An aspartate at the end of a helix stands out in this site on a DinB-like domain-containing protein from Bacillota: two loops of the starting nanobody meet on it.

Target sequence: MRRYKQRGIIMKENILFQLDMCWQLYLYHMNDLKEAEALWVFNSSGLQVYKQEEGWCIDWPETESYESGPPSIAWTLWHIIYWWSTALDYNFDKGTLKKEDIPWPGSVEKAKATINFLHDKWVSYLIDLSDADYLSKQYAKWPLSDRNFSDTALWLNGELMKNAAEIGYGRFLYRTCAK

Starting binder: QVQLVESGGGLVQPGGSLRLSCAASGSNSIFGRVGWYRQAPGKQRELVAHILSVGGTDYADSVKGRFTISRDNAKNTVYLQMNSLKPEDTAVYYCNERGRRYDSSISRIVDVYDSWGQGTQVTVSS

The two are predicted to dock like this:
Amino acid sequence: MRRYKQRGIIMKENILFQLDMCWQLYLYHMNDLKEAEALWVFNSSGLQVYKQEEGWCIDWPETESYESGPPSIAWTLWHIIYWWSTALDYNFDKGTLKKEDIPWPGSVEKAKATINFLHDKWVSYLIDLSDADYLSKQYAKWPLSDRNFSDTALWLNGELMKNAAEIGYGRFLYRTCAK
Amino acid sequence: QVQLVESGGGLVQPGGSLRLSCAASGSNSIFGRVGWYRQAPGKQRELVAHILSVGGTDYADSVKGRFTISRDNAKNTVYLQMNSLKPEDTAVYYCNERGRRYDSSISRIVDVYDSWGQGTQVTVSS
């Protein structure tokens, strides 16, 4: 009987393939993104990053409401930094990172650099994990705590796809609605 | 761009120990697969040990039980602890990091960078 080792290899490659598709969509929507575009909100109550005396601050919603409108693209970029940093820390490091430790980097260019770094680090880990690791809960502490790592990796692919689409939609809104 | 810097080489007597360090310069961290290689005069560069990004390790037969590779994420450094050194271990030791990604256009994992340090001399003689 032939072994099904190839099935585990296929699972990792499918996860990596989907991640790369999401990544290419992200890169597409980030092309030529300007600071004014990134900081724009459709509604003044939309989630935002904003500068205060000692640095950048990040809105964190107590509850989500459609009346608040969509967040700025900058907030969406910060959110990508937040969940990728948290996933790397909780699944592969000490699990001590708090959202207060994750500032808005200060610009679109700095956010792009940070997100590129997080992407490359995450991909390096995905490539090096064994088939057994993907079927284990050992590296699946955040955001899903009672599932195999393969489910966590798929969840985060979905998160990137969602955020990339939000960036694109935000750019459509900016170009049609901002004065 | 990632630039690797080795340190910790030197002259030691047989049976002694050294710890080599490999660190990234600049703002980047070492997160990829890291290997220690060595090259003795007149010989080809050979892999001594490697550590995967998630911590799996492997060793050349000639150093098993004597050398230990480890990674300290807090210090962004990879170490090679070399114990029970022999004259045969005399070489220039190089640190290497390989970065990889999945390229969906060809459905393959590819190397995207291959970074080397300048090397550090280890000499084991009485």
């Amino acid at each position: 009987m032939r072994r099904y080792k190839q099935r585990g290899i296929i699972m990792k490659e499918n996860i990596l393939f989907q991640l790369d598709m999401c990544w290419q969509l992200y890169l597409y929507h980030m092309n030529d993104l300007k600071e004014a575009e990134a900081l724009w909100v459709f509604n003044s109550s939309g989630l935002q990053v904003y500068k205060q005396e000692e640095g950048w601050c990040i809105d964190w919603p107590e509850t989500e409401s459609y009346e608040s409108g969509p967040p700025s693209i900058a907030w969406t970029l910060w959110h990508i930094i937040y969940w990728w940093s948290t996933a790397l820390d909780y699944n592969f490091d000490k699990g001590t990172l708090k959202k207060e430790d994750i500032p808005w980097p200060g610009s679109v260019e700095k956010a792009k650099a940070t997100i590129n770094f997080l992407h490359d680090k995450w991909v390096s880990y995905l490539i090096d994990l064994s088939d057994a690791d993907y079927l284990s809960k050992q590296y699946a502490k955040w955001p899903l705590s009672d599932r195999n790592f393969s489910d966590t990796a798929l969840w985060l692919n979905g998160e990137l796809m969602k955020n990339a689409a939000e960036i694109g939609y935000g750019r459509f809104l900016y170009r049609t609605c901002a004065k | 761009q990632v630039q690797l810097v080795e340190s910790g080489g030197g002259l030691v007597q047989p049976g002694g120990s050294l710890r080599l360090s490999c660190a990234a310069s600049g703002s980047n961290s070492i997160f990829g697969r890291v290997g220690w290689y060595r090259q003795a005069p007149g010989k080809q560069r050979e892999l001594v040990a490697h550590i995967l990004s998630v911590g799996g390790t492997d060793y050349a037969d000639s150093v098993k039980g004597r050398f230990t590779i480890s990674r300290d994420n807090a210090k962004n450094t990879v170490y090679l602890q070399m114990n029970s050194l022999k004259p045969e271990d005399t070489a220039v030791y190089y640190c290497n990091e390989r970065g990889r990604r999945y390229d969906s256009s060809i459905s393959r994992i590819v190397d995207v960078y291959d970074s080397w340090g300048q090397g550090t001399q280890v000499t084991v003689s009485s």

That residue is target Asp128. Numbering runs sequentially along each chain, without an antibody scheme. Edited residues belong to the binder, and their contact partners to the target. The parent is the best design so far. All structures and binding effects here are computed rather than measured.

## Variant 1

Problem: Ser53 hydrogen-bonds to Ser124 and Asp128, Val54 lies against Phe92, Tyr125, Leu129 and Tyr139, and Tyr102 touches Glu13, Leu16 and Phe17. What do p.Ser53Ala, p.Val54Pro and p.Tyr102Trp do together?

Solution: Computed binding goes up sharply, and this becomes the parent. Ala53 keeps the backbone hydrogen bond to Asp128, Pro54 trades Tyr139 for Asp128, and Trp102 covers Leu16, Phe17 and Asp20. Binder Arg33 gains a salt bridge to Asp128. A stiffer CDR2 loop and a broader ring may both help, but no edit is isolated.

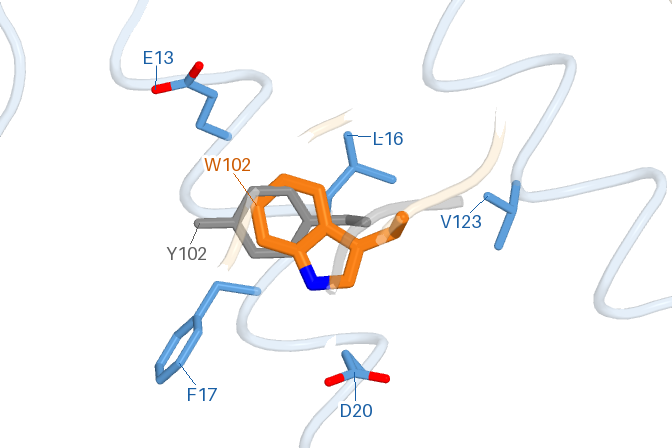
The p.Tyr102Trp edit (old side chain gray, new orange) is shown with target Glu13, Leu16, Phe17 and Asp20 (blue). Throughout, dashed lines are the polar contacts of just the one model drawn; the text counts only contacts that most of the models share.

## Variant 2

Problem: Gly99 in CDR3 has no lasting contact with the target. Does p.Gly99Arg matter?

Solution: The edit is computed to be favorable and is carried forward. Arg99 finds no steady partner either, though binder Ser29 regains an earlier contact with Phe117. The contacts do not clearly explain the gain.

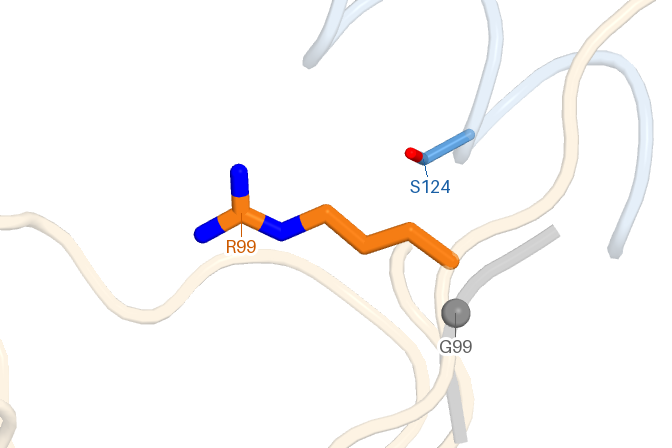
The p.Gly99Arg edit appears with target Ser124.

## Variant 3

Problem: Phe31 in CDR1 rests on Phe117, Asp120, Lys121 and Ser124. What follows from p.Phe31Leu?

Solution: Computed binding goes down steeply, so the parent stays. Leu31 holds none of these contacts, and binder Arg33 loses its salt bridge. Leucine probably lacks the reach and flat face that suit this helix surface.

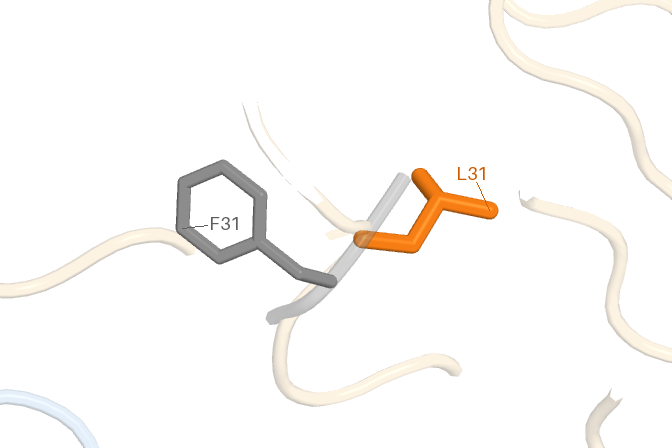
For p.Phe31Leu, the old binder is overlaid on the new pose, with no target residue near enough to draw.

## Variant 4

Problem: Ala53 in CDR2 nestles against Ser124, Tyr125 and Asp128. How does p.Ala53Leu fare?

Solution: It is computed to be strongly unfavorable and is dropped. Leu53 has the same neighbors but loses a backbone hydrogen bond to Tyr125, while binder CDR1 lets go of Phe117 and Asp120. The extra bulk may lever that loop away.

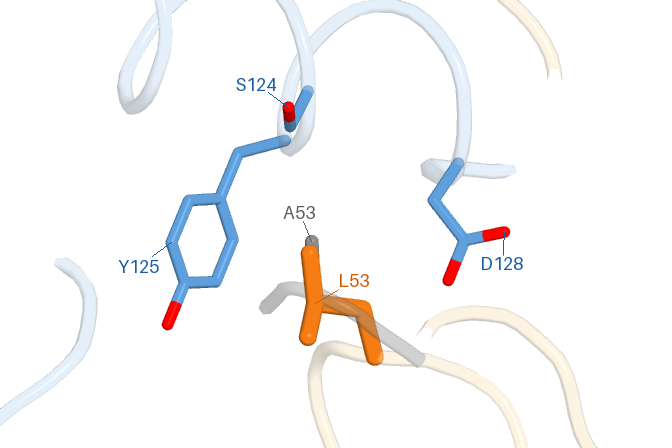
Target Ser124, Tyr125 and Asp128 surround p.Ala53Leu.

## Variant 5

Problem: Ser29 touches Phe117, Leu52 touches Asp128, and Ile109 spans Leu16 and Ile127. What comes of p.Ser29Arg, p.Leu52Arg and p.Ile109Val?

Solution: Computed binding stays about level, and the parent remains. Arg52 adds a salt bridge to Asp133, but Val109 loses Leu16 and Arg29 only grazes Phe117. Binder Ile30 takes over most of the contacts of binder Phe31. Gains and losses may cancel.

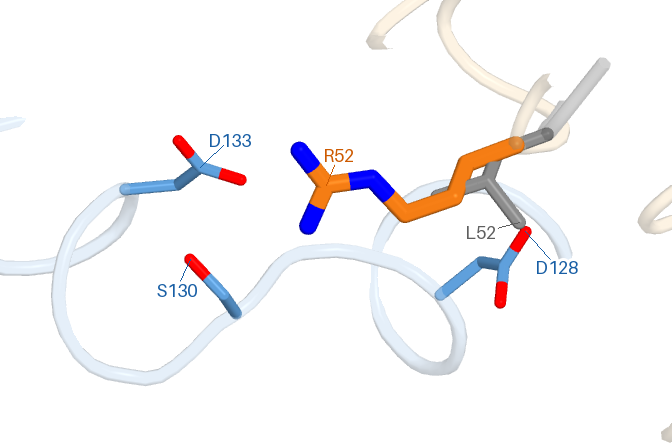
The p.Leu52Arg edit is drawn with target Asp128, Ser130 and Asp133.

## Variant 6

Problem: Pro54 sits against Phe92, Tyr125, Asp128 and Leu129, Arg101 brushes Val123 and Ile127, and Ser104 hydrogen-bonds to Asp20. What happens with p.Pro54Val, p.Arg101His and p.Ser104Asn?

Solution: Computed binding goes down a long way, and none is kept. Val54 retains proline's neighbors, His101 stays peripheral and Asn104 adds contact with Phe17. However, binder Arg33 loses its salt bridge and binder Ala53 its bond to Tyr125, perhaps because proline no longer shapes the loop.

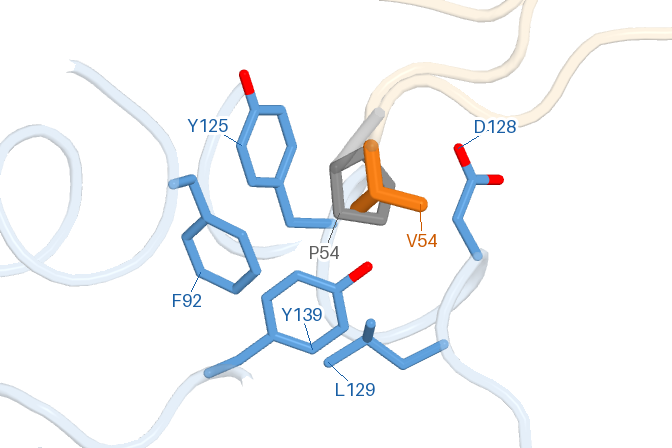
Target Phe92, Tyr125, Asp128 and Leu129 frame p.Pro54Val.

## Variant 7

Problem: Phe31 lies along the helix from Phe117 to Ser124, Leu52 meets Asp128, and Ala53 meets Ser124, Tyr125 and Asp128. How do p.Phe31Trp, p.Leu52Val and p.Ala53Gly compare?

Solution: The set is computed to be highly unfavorable, leaving the parent in place. Trp31 misses Asp120, Val52 still reaches Asp128, and Gly53 keeps only a backbone bond to Tyr125. Losing alanine's methyl group plausibly contributes.

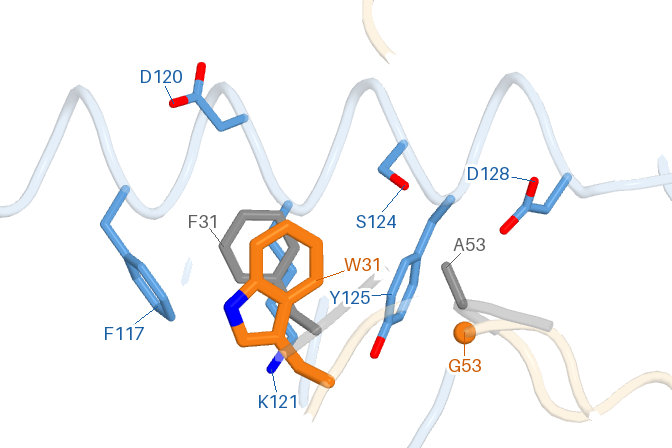
The edits p.Phe31Trp and p.Ala53Gly appear with target Phe117, Asp120, Lys121, Ser124, Tyr125 and Asp128.

## Variant 8

Problem: Leu52 and Ala53 both touch Asp128, and Ser104 bonds to Asp20. What is the effect of p.Leu52Met, p.Ala53Tyr and p.Ser104Leu?

Solution: Computed binding goes down markedly, and the edits are discarded. Met52 adds Tyr125, Tyr53 reaches Phe92 but leaves Ser124 and Asp128, and Leu104 touches Phe17 and Asp20 without a hydrogen bond. Lost hydrogen bonds in both loops may outweigh the added nonpolar contact.

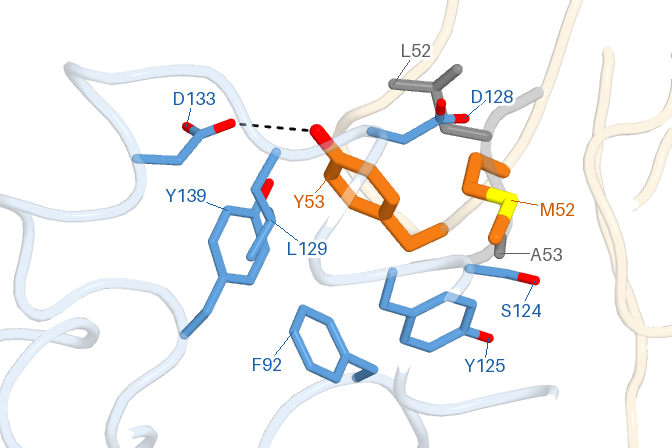
With the old binder overlaid on the new pose, p.Ala53Tyr and p.Leu52Met appear near target Phe92, Ser124, Tyr125 and Asp128.

## Variant 9

Problem: Pro54 occupies the patch around Phe92 and Tyr125, Arg99 has no steady partner, and Ile109 touches Leu16 and Ile127. Where do p.Pro54Ile, p.Arg99His and p.Ile109Val lead?

Solution: They are computed to be very unfavorable, so the parent stands. Ile54 keeps the patch and adds a backbone bond to Asp128, yet binder Arg33 loses its salt bridge there. His99 has no steady partner, and Val109 loses Leu16. A change in CDR2 shape is one possible cause.

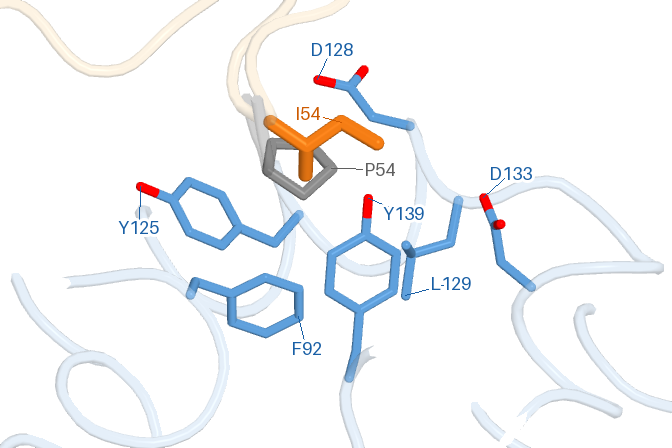
The p.Pro54Ile edit is shown among target Phe92, Tyr125, Asp128 and Leu129.

## Variant 10

Problem: Ser29 touches Phe117, Gly56 has no steady contact, and Arg101 skims Val123 and Ile127. What do p.Ser29Ile, p.Gly56Ser and p.Arg101Ile bring?

Solution: Computed binding goes up, making this the parent. Ile29 has no lasting contact, while Ser56 and Ile101 merely graze Tyr139 and Ile127, respectively. The benefit may be indirect: binder Ile30 now meets Phe117 and binder Ser104 bonds to Gln24, although some other contacts disappear.

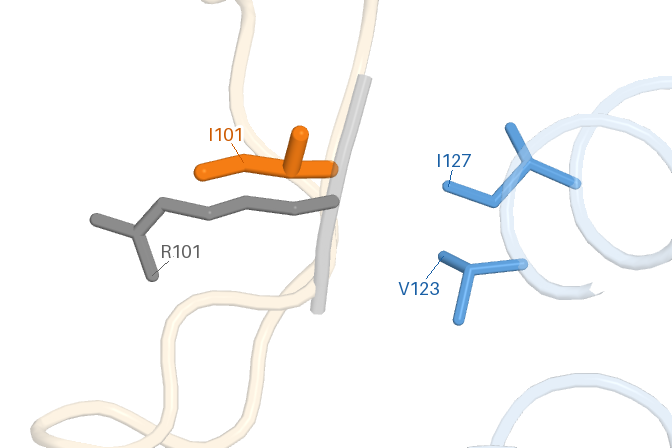
Target Val123 and Ile127 accompany p.Arg101Ile.

## Variant 11

Problem: Ser104 in CDR3 hydrogen-bonds to Asp20 and Gln24. What does p.Ser104Ile change?

Solution: Computed binding goes down, and serine stays. Ile104 leans on Phe17 and Asp20, but its side chain cannot form hydrogen bonds. This polar spot appears to suit a hydroxyl better than extra hydrocarbon.

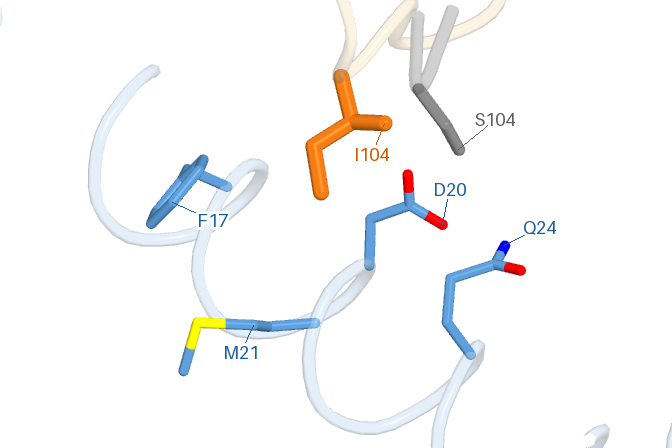
The p.Ser104Ile edit is drawn with target Phe17, Asp20, Met21 and Gln24.

## Variant 12

Problem: Gly32 grazes Asp128, Pro54 contacts Phe92, Tyr125, Asp128 and Leu129, and in this parent Arg99 forms a salt bridge with Asp120. How do p.Gly32Tyr, p.Pro54Lys and p.Arg99His fare?

Solution: The combination is computed to be strongly unfavorable and is set aside. Tyr32 and His99 make no steady contact, and Lys54 loses Asp128. The missing salt bridge and a looser CDR2 fit are likely contributors.

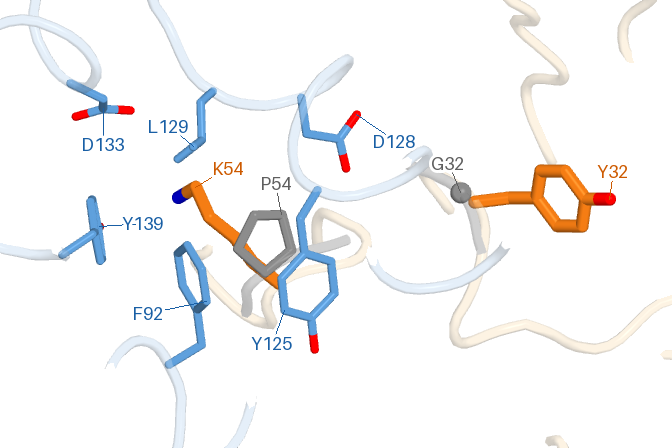
The edits p.Pro54Lys and p.Gly32Tyr appear with target Phe92, Tyr125, Asp128 and Leu129.

## Variant 13

Problem: Ile30 touches Phe117, Arg100 lies on Ile127 and pairs with Asp128, and Ser104 bonds to Asp20 and Gln24. What results from p.Ile30Val, p.Arg100Ser and p.Ser104Thr?

Solution: Computed binding is essentially unchanged, and the parent is retained. Ser100 keeps Ile127 without the salt bridge, Val30 adds Lys121, and Thr104 preserves serine's hydrogen bonds. Either that bridge contributes little, or new contacts may offset its loss.

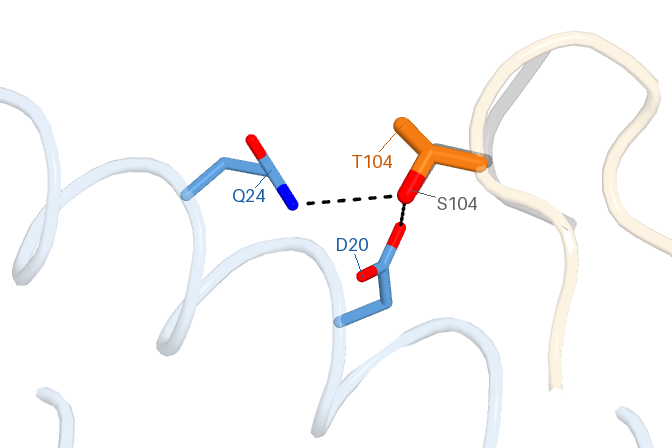
Target Asp20 and Gln24 flank p.Ser104Thr.

## Variant 14

Problem: Phe31 meets Phe117, Asp120 and Lys121, Pro54 sits in the Phe92 patch, and Trp102 covers Glu13, Leu16, Phe17 and Asp20. What about p.Phe31Leu, p.Pro54Ile and p.Trp102Tyr?

Solution: With these edits computed binding goes down, so none is adopted. Leu31 loses Phe117, Ile54 loses Phe92 and Tyr102 loses Asp20, while binder Arg100 gives up its salt bridge. New backbone bonds to Ser124 and Asp128 apparently do not compensate.

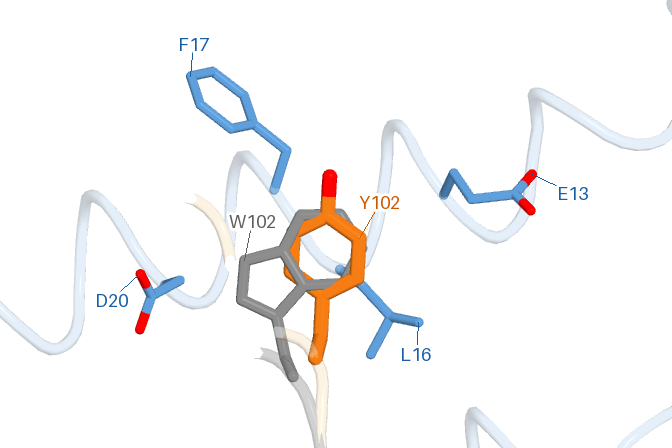
The p.Trp102Tyr edit is shown with target Glu13, Leu16, Phe17 and Asp20.

## Variant 15

Problem: Ala53 contacts Ser124, Tyr125 and Asp128, Ser104 bonds to Asp20 and Gln24, and Ser107 brushes Phe17. What follows from p.Ala53Leu, p.Ser104Thr and p.Ser107Pro?

Solution: Computed binding goes down sharply, and the parent holds. Leu53 and Pro107 keep their predecessors' contacts, but Thr104 loses Gln24, binder Ile30 loses Phe117, and binder Pro54 shifts from Phe92 to Tyr139. Crowding by Leu53 would fit its effect alone in variant 4.

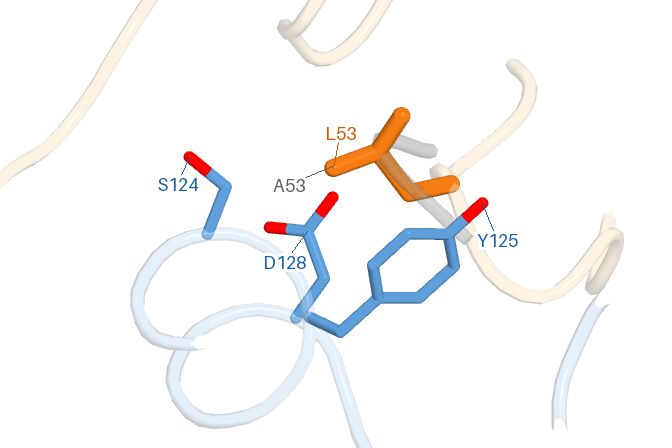
The p.Ala53Leu edit appears beside target Ser124, Tyr125 and Asp128.

## The final design

Variant 10 is the best overall, with computed binding far above the start. It carries p.Ser29Ile, p.Ser53Ala, p.Val54Pro, p.Gly56Ser, p.Gly99Arg, p.Arg101Ile and p.Tyr102Trp.

Final binder: QVQLVESGGGLVQPGGSLRLSCAASGSNIIFGRVGWYRQAPGKQRELVAHILAPGSTDYADSVKGRFTISRDNAKNTVYLQMNSLKPEDTAVYYCNERRRIWDSSISRIVDVYDSWGQGTQVTVSS

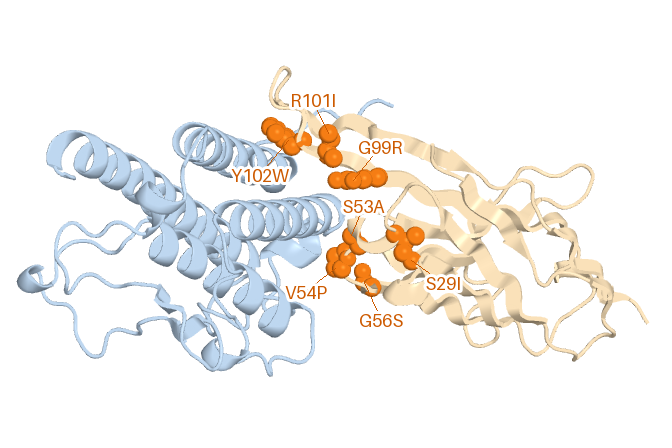
The final complex shows the target in pale blue, the binder in pale orange and the changed side chains as orange spheres.

## What the target wants

The predictions favor a compact CDR2 around target Tyr125 and Asp128, with binder Ala53 bonding through its backbone and binder Pro54 lying against target Phe92 and Leu129. They also favor aromatic rings on the helix faces: binder Phe31 near target Phe117, and binder Trp102 over target Leu16 and Phe17. Support for Pro54 and Trp102 comes only from combined edits.

In CDR3, the predictions favor a small hydroxyl side chain at binder position 104 for target Asp20 and Gln24, and arginine at 99, which ends up paired with target Asp120. Binder Arg100 and Ile109 cover target Ile127, though each is replaced in one variant without net computed loss.

The clearest choices to avoid in the binder are bulk at 53, leucine at 31 and a nonpolar side chain at 104. Every variant that replaces Pro54 is also computed to be unfavorable.